Client: An exposed phenylalanine stands out on this target, just where a helix begins. What protein does it belong to, and what binder do we start from?

Consultant: It belongs to an ATPase from Photobacterium aquae, and our sequence may be just one domain. The binder is a helical minibinder of 84 residues.

Target: MINIKGNGDTMDQADTLRHFFARQESRNHLERCIEEVRDSIRDGNFTLLNYQLNELEKAQLDFESFEE

Starting binder: SEEEAEEERFLMRKLEIIKILRPGIKLILANPGAKRKKRRFIRLADRLFAAVNDEERLAEIEAELEELIAAFENGEPDEEEEED

Structure prediction before any mutation:
């Protein structure tokens, strides 16, 4: 098989953009999870909060997995 | 940018305090008669979510949440100063 590193600069740039957008999407999802917990507490609705906090924790870990 | 990095660091510290909400919620659900403590918990959580770039505010909220959880755990009477 032929070495495919010859177009690495182009793939590196595309990979950088994909990483940037994926990180932004993860950040946006994390913020949405925070808002859902806030709204539930504000409404005094605690029945879903354990699930919502689990989802928030997953979103935080996902966002923290991204490097700058 | 340096501003974006600071905002993210604040968010991460805020998320660490949000984790205190989980044991608080469990205590509220285990103590349905503690309505004043529940109301204080809701107020503290609202202040936490509203905090923006204010480390002193986060520290105050964290301390108050820890105090409230301790009051639940110690079985302290609900506050009696109820005015409609």
């Amino acid at each position: 098989m032929i070495n495919i590193k010859g177009n690495g600069d182009t793939m590196d740039q595309a990979d950088t953009l994909r990483h940037f957008f994926a990180r932004q999407e993860s950040r946006n999802h994390l913020e949405r999870c925070i808002e859902e917990v806030r709204d539930s507490i504000r409404d005094g609705n605690f029945t879903l909060l354990n699930y919502q906090l689990n989802e928030l924790e997953k979103a935080q870990l996902d966002f923290e997995s991204f490097e700058e | 940018s340096e501003e974006e990095a600071e905002e993210e660091r604040f968010l991460m510290r805020k998320l660490e305090i949000i984790k205190i909400l989980r044991p608080g919620i469990k205590l509220i659900l285990a103590n349905p008669g503690a309505k004043r403590k529940k109301r204080r918990f809701i107020r503290l959580a609202d202040r936490l979510f509203a905090a923006v770039n204010d480390e002193e505010r986060l520290a105050e909220i964290e301390a108050e949440l820890e105090e409230l959880i301790a009051a639940f755990e110690n079985g302290e009477p609900d506050e009696e100063e109820e005015e409609d």

That phenylalanine is the target's Phe46. All structures and binding effects here are computational predictions, with no experimental measurements behind them. Each candidate is built on the best design so far, the reference, and compared with it.

Client: Take the binder's methionine 12 to arginine, leucine 29 to glutamine and lysine 38 to glutamine. Met12 rests on the target's Phe63 and Glu64, while Leu29 grazes Phe46 and Lys38 lies against it. Do these swaps improve recognition?

Consultant: No, predicted recognition worsens, and the start remains the reference. Arg12 leaves the target's Phe63 and only brushes Glu64. Gln29 grazes Phe46 and Asn50, and Gln38 still meets Phe46. Losing methionine's greasy contact with an aromatic ring may be the cost, though the swaps cannot be separated.

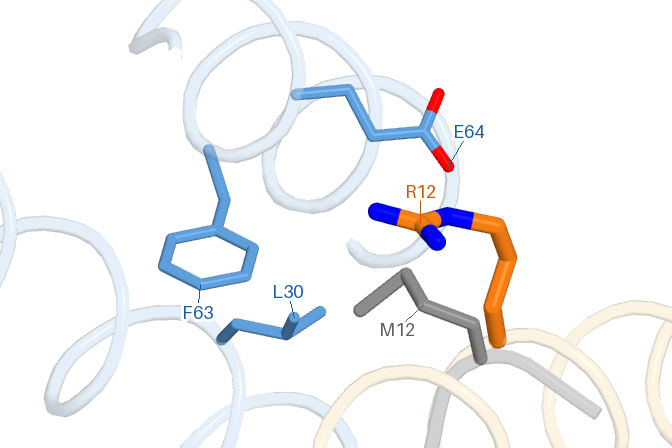
Methionine 12 to arginine near the target's Leu30, Phe63 and Glu64, with the old side chain gray, the new one orange and target residues blue. These views use one predicted model apiece and draw its polar contacts as dashes; the text goes by what most predictions agree on, which may be fewer bonds.

Client: Do lysine 19 to leucine, leucine 21 to arginine and isoleucine 42 to valine impair binding? Lys19 skims the target's Gln60, Leu21 skims Ile41, and Ile42 sits on Ile41 and Phe46.

Consultant: Yes, predicted binding is severely impaired, so none is kept. Leu19 settles against the target's Leu56, Glu57 and Gln60, and Val42 keeps the old partners, but Arg21 finds no steady contact. The binder's Arg22 also loses hydrogen bonds to Asn50 and the Leu53 backbone. A charge at position 21, beside a hydrophobic patch, is one possible culprit.

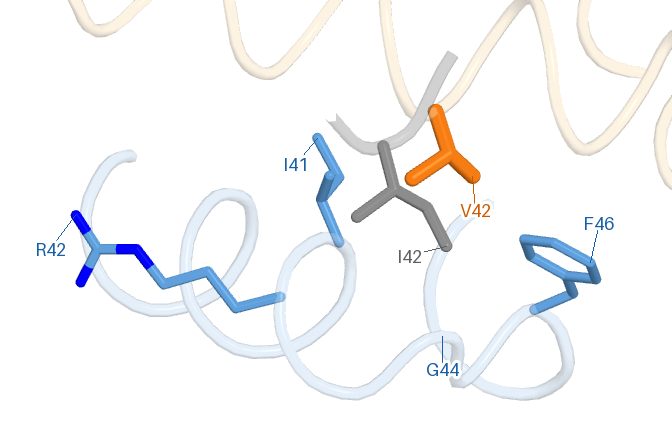
Isoleucine 42 to valine, with the target's Ile41, Arg42, Gly44 and Phe46.

Client: Would glutamate 79 to asparagine compromise the hold? Glu79 lies in a binder loop, with no lasting target contact.

Consultant: Unlikely; the predicted hold stays about the same, and we keep the reference. Asn79 makes no steady contact either, which probably explains it. The binder's Arg22 drops those same hydrogen bonds here, so their loss alone is unlikely to explain the previous result.

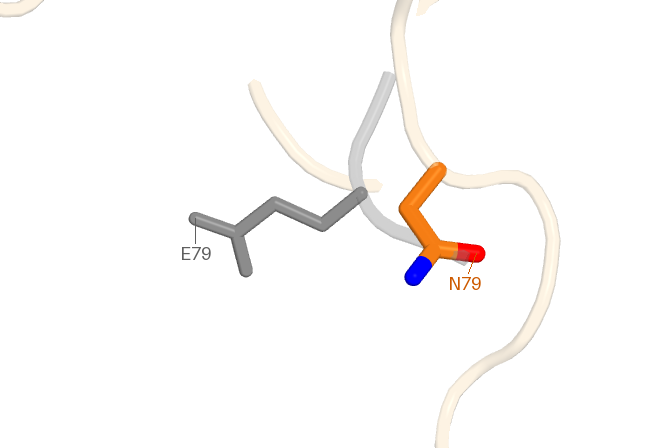
Glutamate 79 to asparagine, with no target residue near enough to draw.

Client: Does recognition improve with lysine 19 to asparagine, arginine 22 to isoleucine and lysine 38 to leucine? The lysines touch the target as before. Arg22 lies on its Leu53, hydrogen-bonds to that backbone and to Asn50 and Asn54, and pairs with Glu57.

Consultant: No, predicted recognition is far worse, and the swaps are dropped. The binder has no reliable placement, so I cannot describe new contacts. Isoleucine lacks the reach and charge arginine brings to that polar rim, a plausible cause, but both lysines change too.

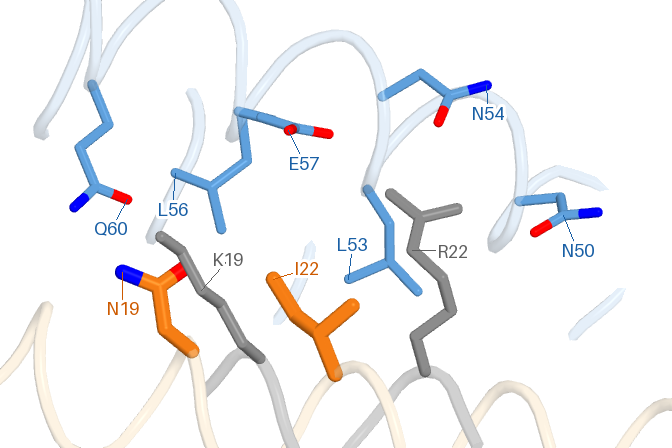
Arginine 22 to isoleucine and lysine 19 to asparagine, with the target's Asn50, Leu53, Asn54, Leu56, Glu57 and Gln60.

Client: Does glutamate 62 to valine impair binding? Glu62 is on the binder's third helix and has no steady target partner.

Consultant: No, it improves predicted binding, and this candidate becomes the reference. Val62 has no partner either. Elsewhere, the binder's Glu7 gains a salt bridge to the target's Arg27, and Leu11 meets Leu30 and Glu31, while Met12, Leu15 and Arg22 give up some contact. The effect seems indirect, and the contacts do not reveal its cause.

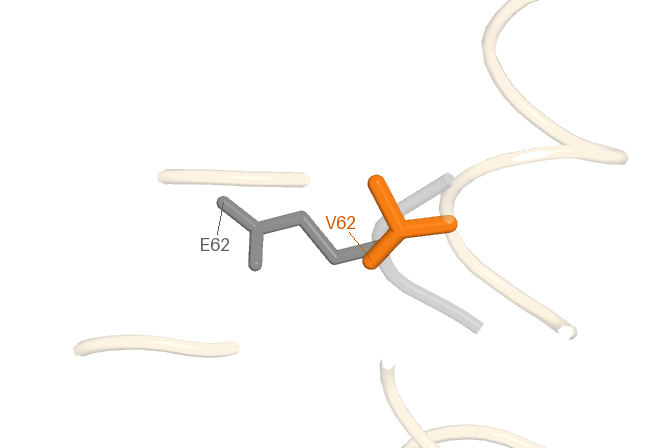
Glutamate 62 to valine, with the old binder laid onto the new pose and no target residue near enough to draw.

Client: Would leucine 29 to glutamine, by itself, compromise the hold? In this reference, Leu29 leans on the target's Phe46.

Consultant: Unlikely; the predicted hold is about the same, and the reference stands. Gln29 hydrogen-bonds to the target's Asn50 and the Phe46 backbone. Those bonds may simply offset the lost hydrophobic contact and the cost of taking an amide out of water.

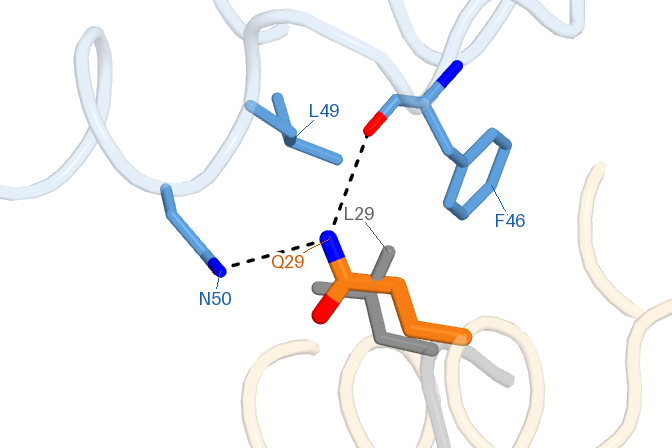
Leucine 29 to glutamine, with the target's Phe46, Leu49 and Asn50.

Client: Does leucine 58 to serine improve recognition? Leu58, on the binder's third helix, has no regular contact with the target.

Consultant: No; predicted recognition is essentially unaffected, so Leu58 stays. Ser58 is also off the interface, where a smaller, polar side chain apparently matters little.

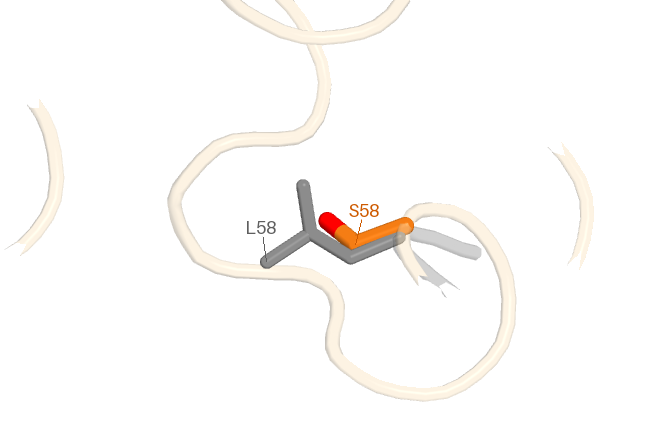
Leucine 58 to serine, with no target residue near enough to draw.

Client: Do phenylalanine 10 to threonine, lysine 19 to arginine and leucine 29 to glutamine impair binding? Phe10 has no steady partner, Lys19 skims the target's Gln60, and Leu29 leans on Phe46.

Consultant: No, predicted binding improves, and all are carried into a new reference. Thr10 has no steady contact, and Arg19 still only skims Gln60. Gln29 lies against Phe46 and bonds to its backbone and to Asn50. The binder's Leu15 regains the target's Leu30, while Ile25 loses Leu53. Glutamine alone changed little, so these contacts do not readily explain the gain.

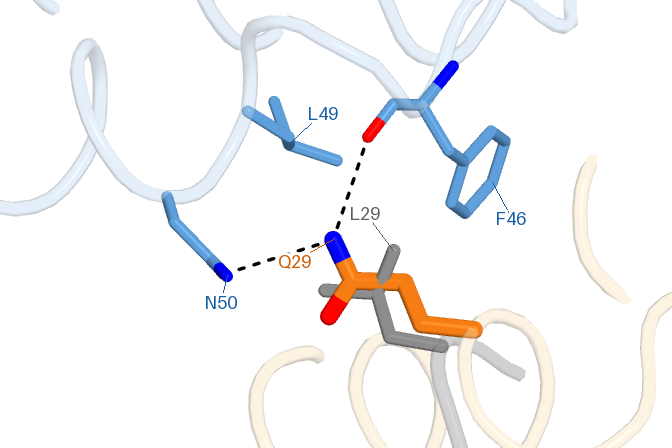
Leucine 29 to glutamine, beside the target's Phe46, Leu49 and Asn50.

Client: Would reversing glutamine 29 to leucine compromise the hold, given Gln29's contacts with the target's Phe46 and Asn50?

Consultant: Unlikely; the predicted hold hardly moves, and Gln29 remains. Leu29 keeps the Phe46 contact without hydrogen bonds, and the binder's Ile25 recovers Leu53. Either residue seems to suit this edge, which suggests the earlier gain comes from Thr10, Arg19 or both.

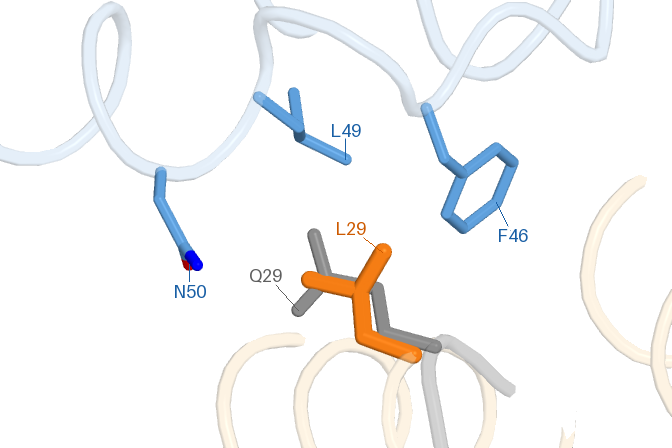
Glutamine 29 to leucine, with the target's Phe46, Leu49 and Asn50.

Client: Does lysine 14 to methionine improve recognition? Lys14 lies on the target's Ile34 and forms a salt bridge with Glu35, with the like-charged Arg38 nearby.

Consultant: No; predicted recognition is about the same, so the reference is unchanged. Met14 keeps the Ile34 contact. Removing the charge ends an attraction and a repulsion together, and they may roughly cancel.

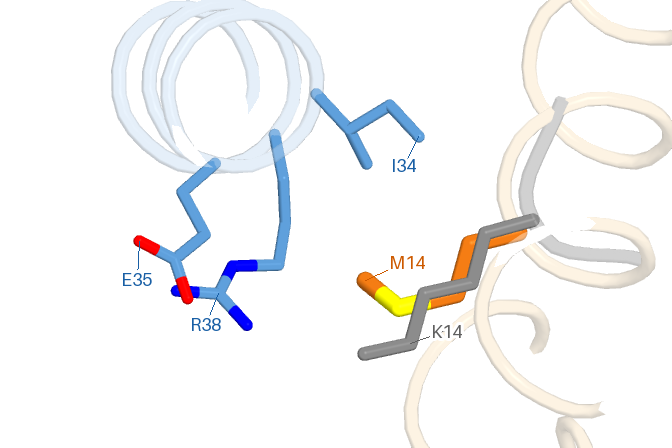
Lysine 14 to methionine, with the target's Ile34, Glu35 and Arg38.

Client: Do leucine 11 to phenylalanine, isoleucine 25 to tyrosine and aspartate 46 to glutamate impair binding? Leu11 sits on the target's Leu30, Glu31 and Ile34, Ile25 on Phe46 and Leu49, and Asp46 just reaches Arg42.

Consultant: Yes, predicted binding is badly impaired, and we discard the candidate. Yet Phe11 adds contact with the target's Arg27 and Phe63, Tyr25 hydrogen-bonds to Asn50, and Glu46 pairs with Arg38. The binder's Gln29 loses its hydrogen bonds, but those already appear dispensable. The rings may be too bulky for sites that fit aliphatic side chains; more contact need not mean a better fit.

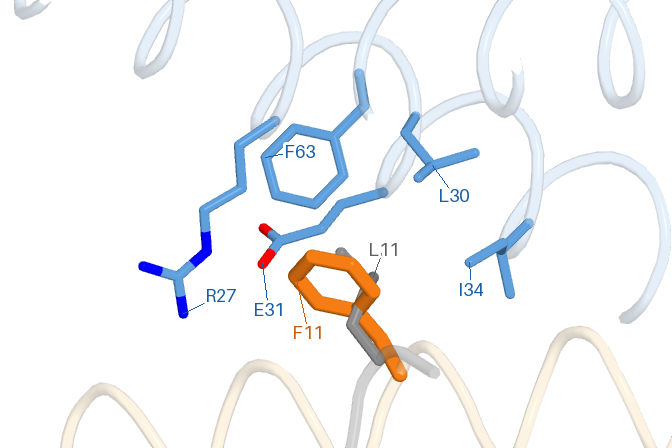
Leucine 11 to phenylalanine, with the target's Arg27, Leu30, Glu31, Ile34 and Phe63.

Client: Would glutamate 7 to tryptophan, isoleucine 25 to methionine and phenylalanine 49 to tryptophan compromise the hold? Glu7 pairs with the target's Arg27, Ile25 covers Phe46 and Leu49, and Phe49 rests on Arg38.

Consultant: Yes, the predicted hold weakens, so none is kept. Trp7 lies on the target's Arg27 and Glu31, while the binder's Glu8 takes over the salt bridge. Trp49 meets Ile34 and Arg38. Met25 touches Ile41, Leu49 and Leu53 but leaves Phe46. That departure, or the added bulk, could be responsible.

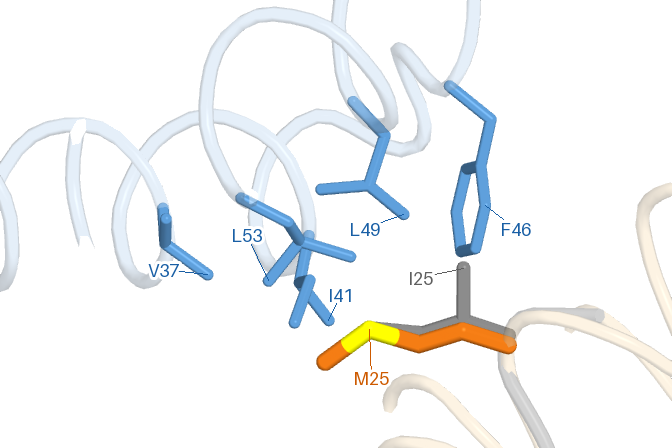
Isoleucine 25 to methionine, with the target's Val37, Ile41, Phe46, Leu49 and Leu53.

Client: Does isoleucine 42 to valine alone improve recognition? The binder's Ile42 touches the target's Ile41, Arg42 and Phe46.

Consultant: No; predicted recognition is little changed, and Ile42 stays. The shorter valine reaches only Arg42, so the other contacts seem expendable here. That points toward position 19 or 21 for the earlier drop involving this swap, although the reference has since changed.

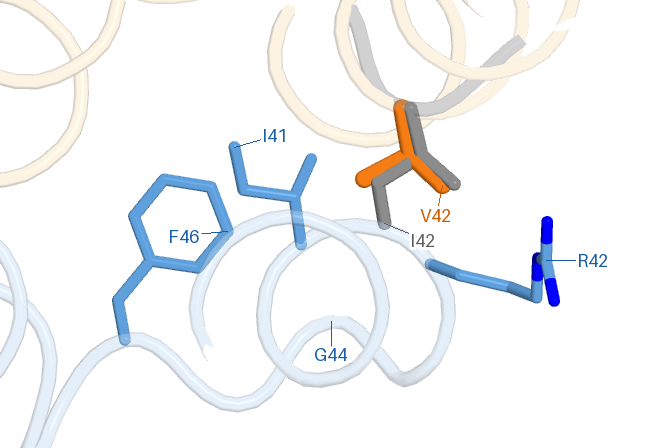
Isoleucine 42 to valine, beside the target's Ile41, Arg42, Gly44 and Phe46.

Client: Do lysine 14 to valine, isoleucine 25 to glutamine and phenylalanine 49 to histidine impair binding? Lys14 meets the target's Ile34 and Glu35, Ile25 meets Phe46 and Leu49, and Phe49 meets Arg38.

Consultant: Yes, predicted binding is greatly impaired, and the reference stands. No trustworthy arrangement of the complex emerges. Glutamine and histidine put polar groups where hydrophobic ones were, and valine is short and less suited to a helix. Any of these could contribute.

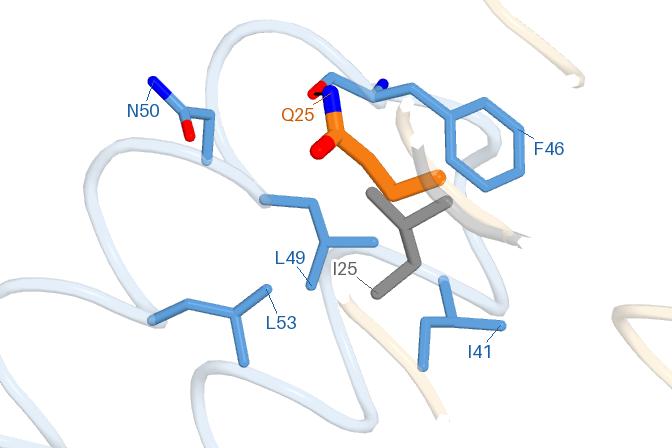
Isoleucine 25 to glutamine, with the target's Ile41, Phe46, Leu49, Asn50 and Leu53.

Client: Would leucine 15 to tyrosine compromise the hold? Leu15 nestles among the target's Leu30, Ile34, Leu56 and Gln60.

Consultant: Unlikely; the predicted hold stays level, and we keep Leu15. Tyr15 leaves Leu30 and Ile34, retains Leu56 and Gln60, and hydrogen-bonds to Glu57. The binder's Glu8 and Arg22 gain salt bridges to Arg27 and Glu57, respectively. Polar gains may balance the lost hydrophobic contact.

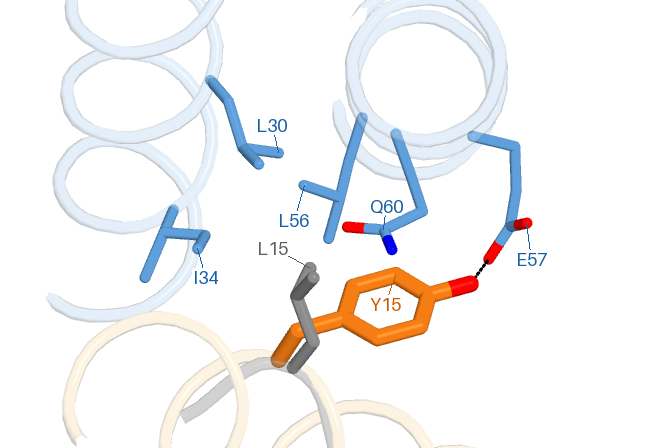
Leucine 15 to tyrosine, with the target's Leu30, Ile34, Leu56, Glu57 and Gln60.

Client: Does glutamate 7 to isoleucine improve recognition? Glu7 forms the salt bridge with the target's Arg27.

Consultant: No; predicted recognition is about the same, and Glu7 stays. Ile7 only brushes Arg27 and Glu31, but the binder's Glu4 and Glu8 now pair with Arg27, probably compensating.

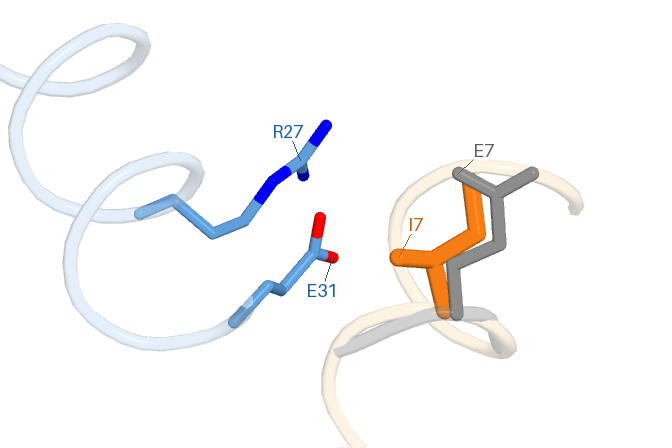
Glutamate 7 to isoleucine, with the target's Arg27 and Glu31.

Client: Which design comes out best overall?

Consultant: The current reference, carrying phenylalanine 10 to threonine, lysine 19 to arginine, leucine 29 to glutamine and glutamate 62 to valine. Its predicted binding is far better than the start's, and its interface is modelled with confidence.

Final binder: SEEEAEEERTLMRKLEIIRILRPGIKLIQANPGAKRKKRRFIRLADRLFAAVNDEERLAEIVAELEELIAAFENGEPDEEEEED

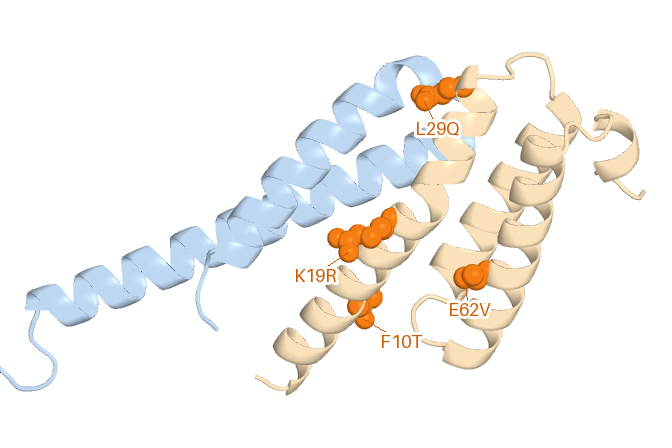
The whole final complex, with the target pale blue, the binder pale orange and side chains that differ from the start as orange spheres.

Client: So what does this target want from a binder?

Consultant: The predictions favor a hydrophobic stripe along the binder's first helix. Leu11, Leu15 and Ile18 cover the target's Leu30, Ile34, Val37 and Leu56, Met12 meets Phe63, and Arg22 lies over Leu53. The binder's Ile25, Ile28, Lys38, Phe41 and Ile42 surround the target's Phe46, and Phe49 rests on Arg38.

The edges look more permissive. Position 29 takes leucine or glutamine, 14 lysine or methionine, 15 tyrosine as well as leucine, and 42 valine as well as isoleucine. The target's Arg23 and Arg27 suit nearby glutamates, which seem able to cover for one another. Positions with little or no contact deserve attention too, since the predicted gains trace to 62 and probably to 10 or 19.

The predictions favor leaving Ile25 alone, and avoiding arginine at 12 or 21, isoleucine at 22, phenylalanine at 11 and replacements for Phe49. Each of those warnings comes from combined swaps, so it marks a suspect without isolating a cause.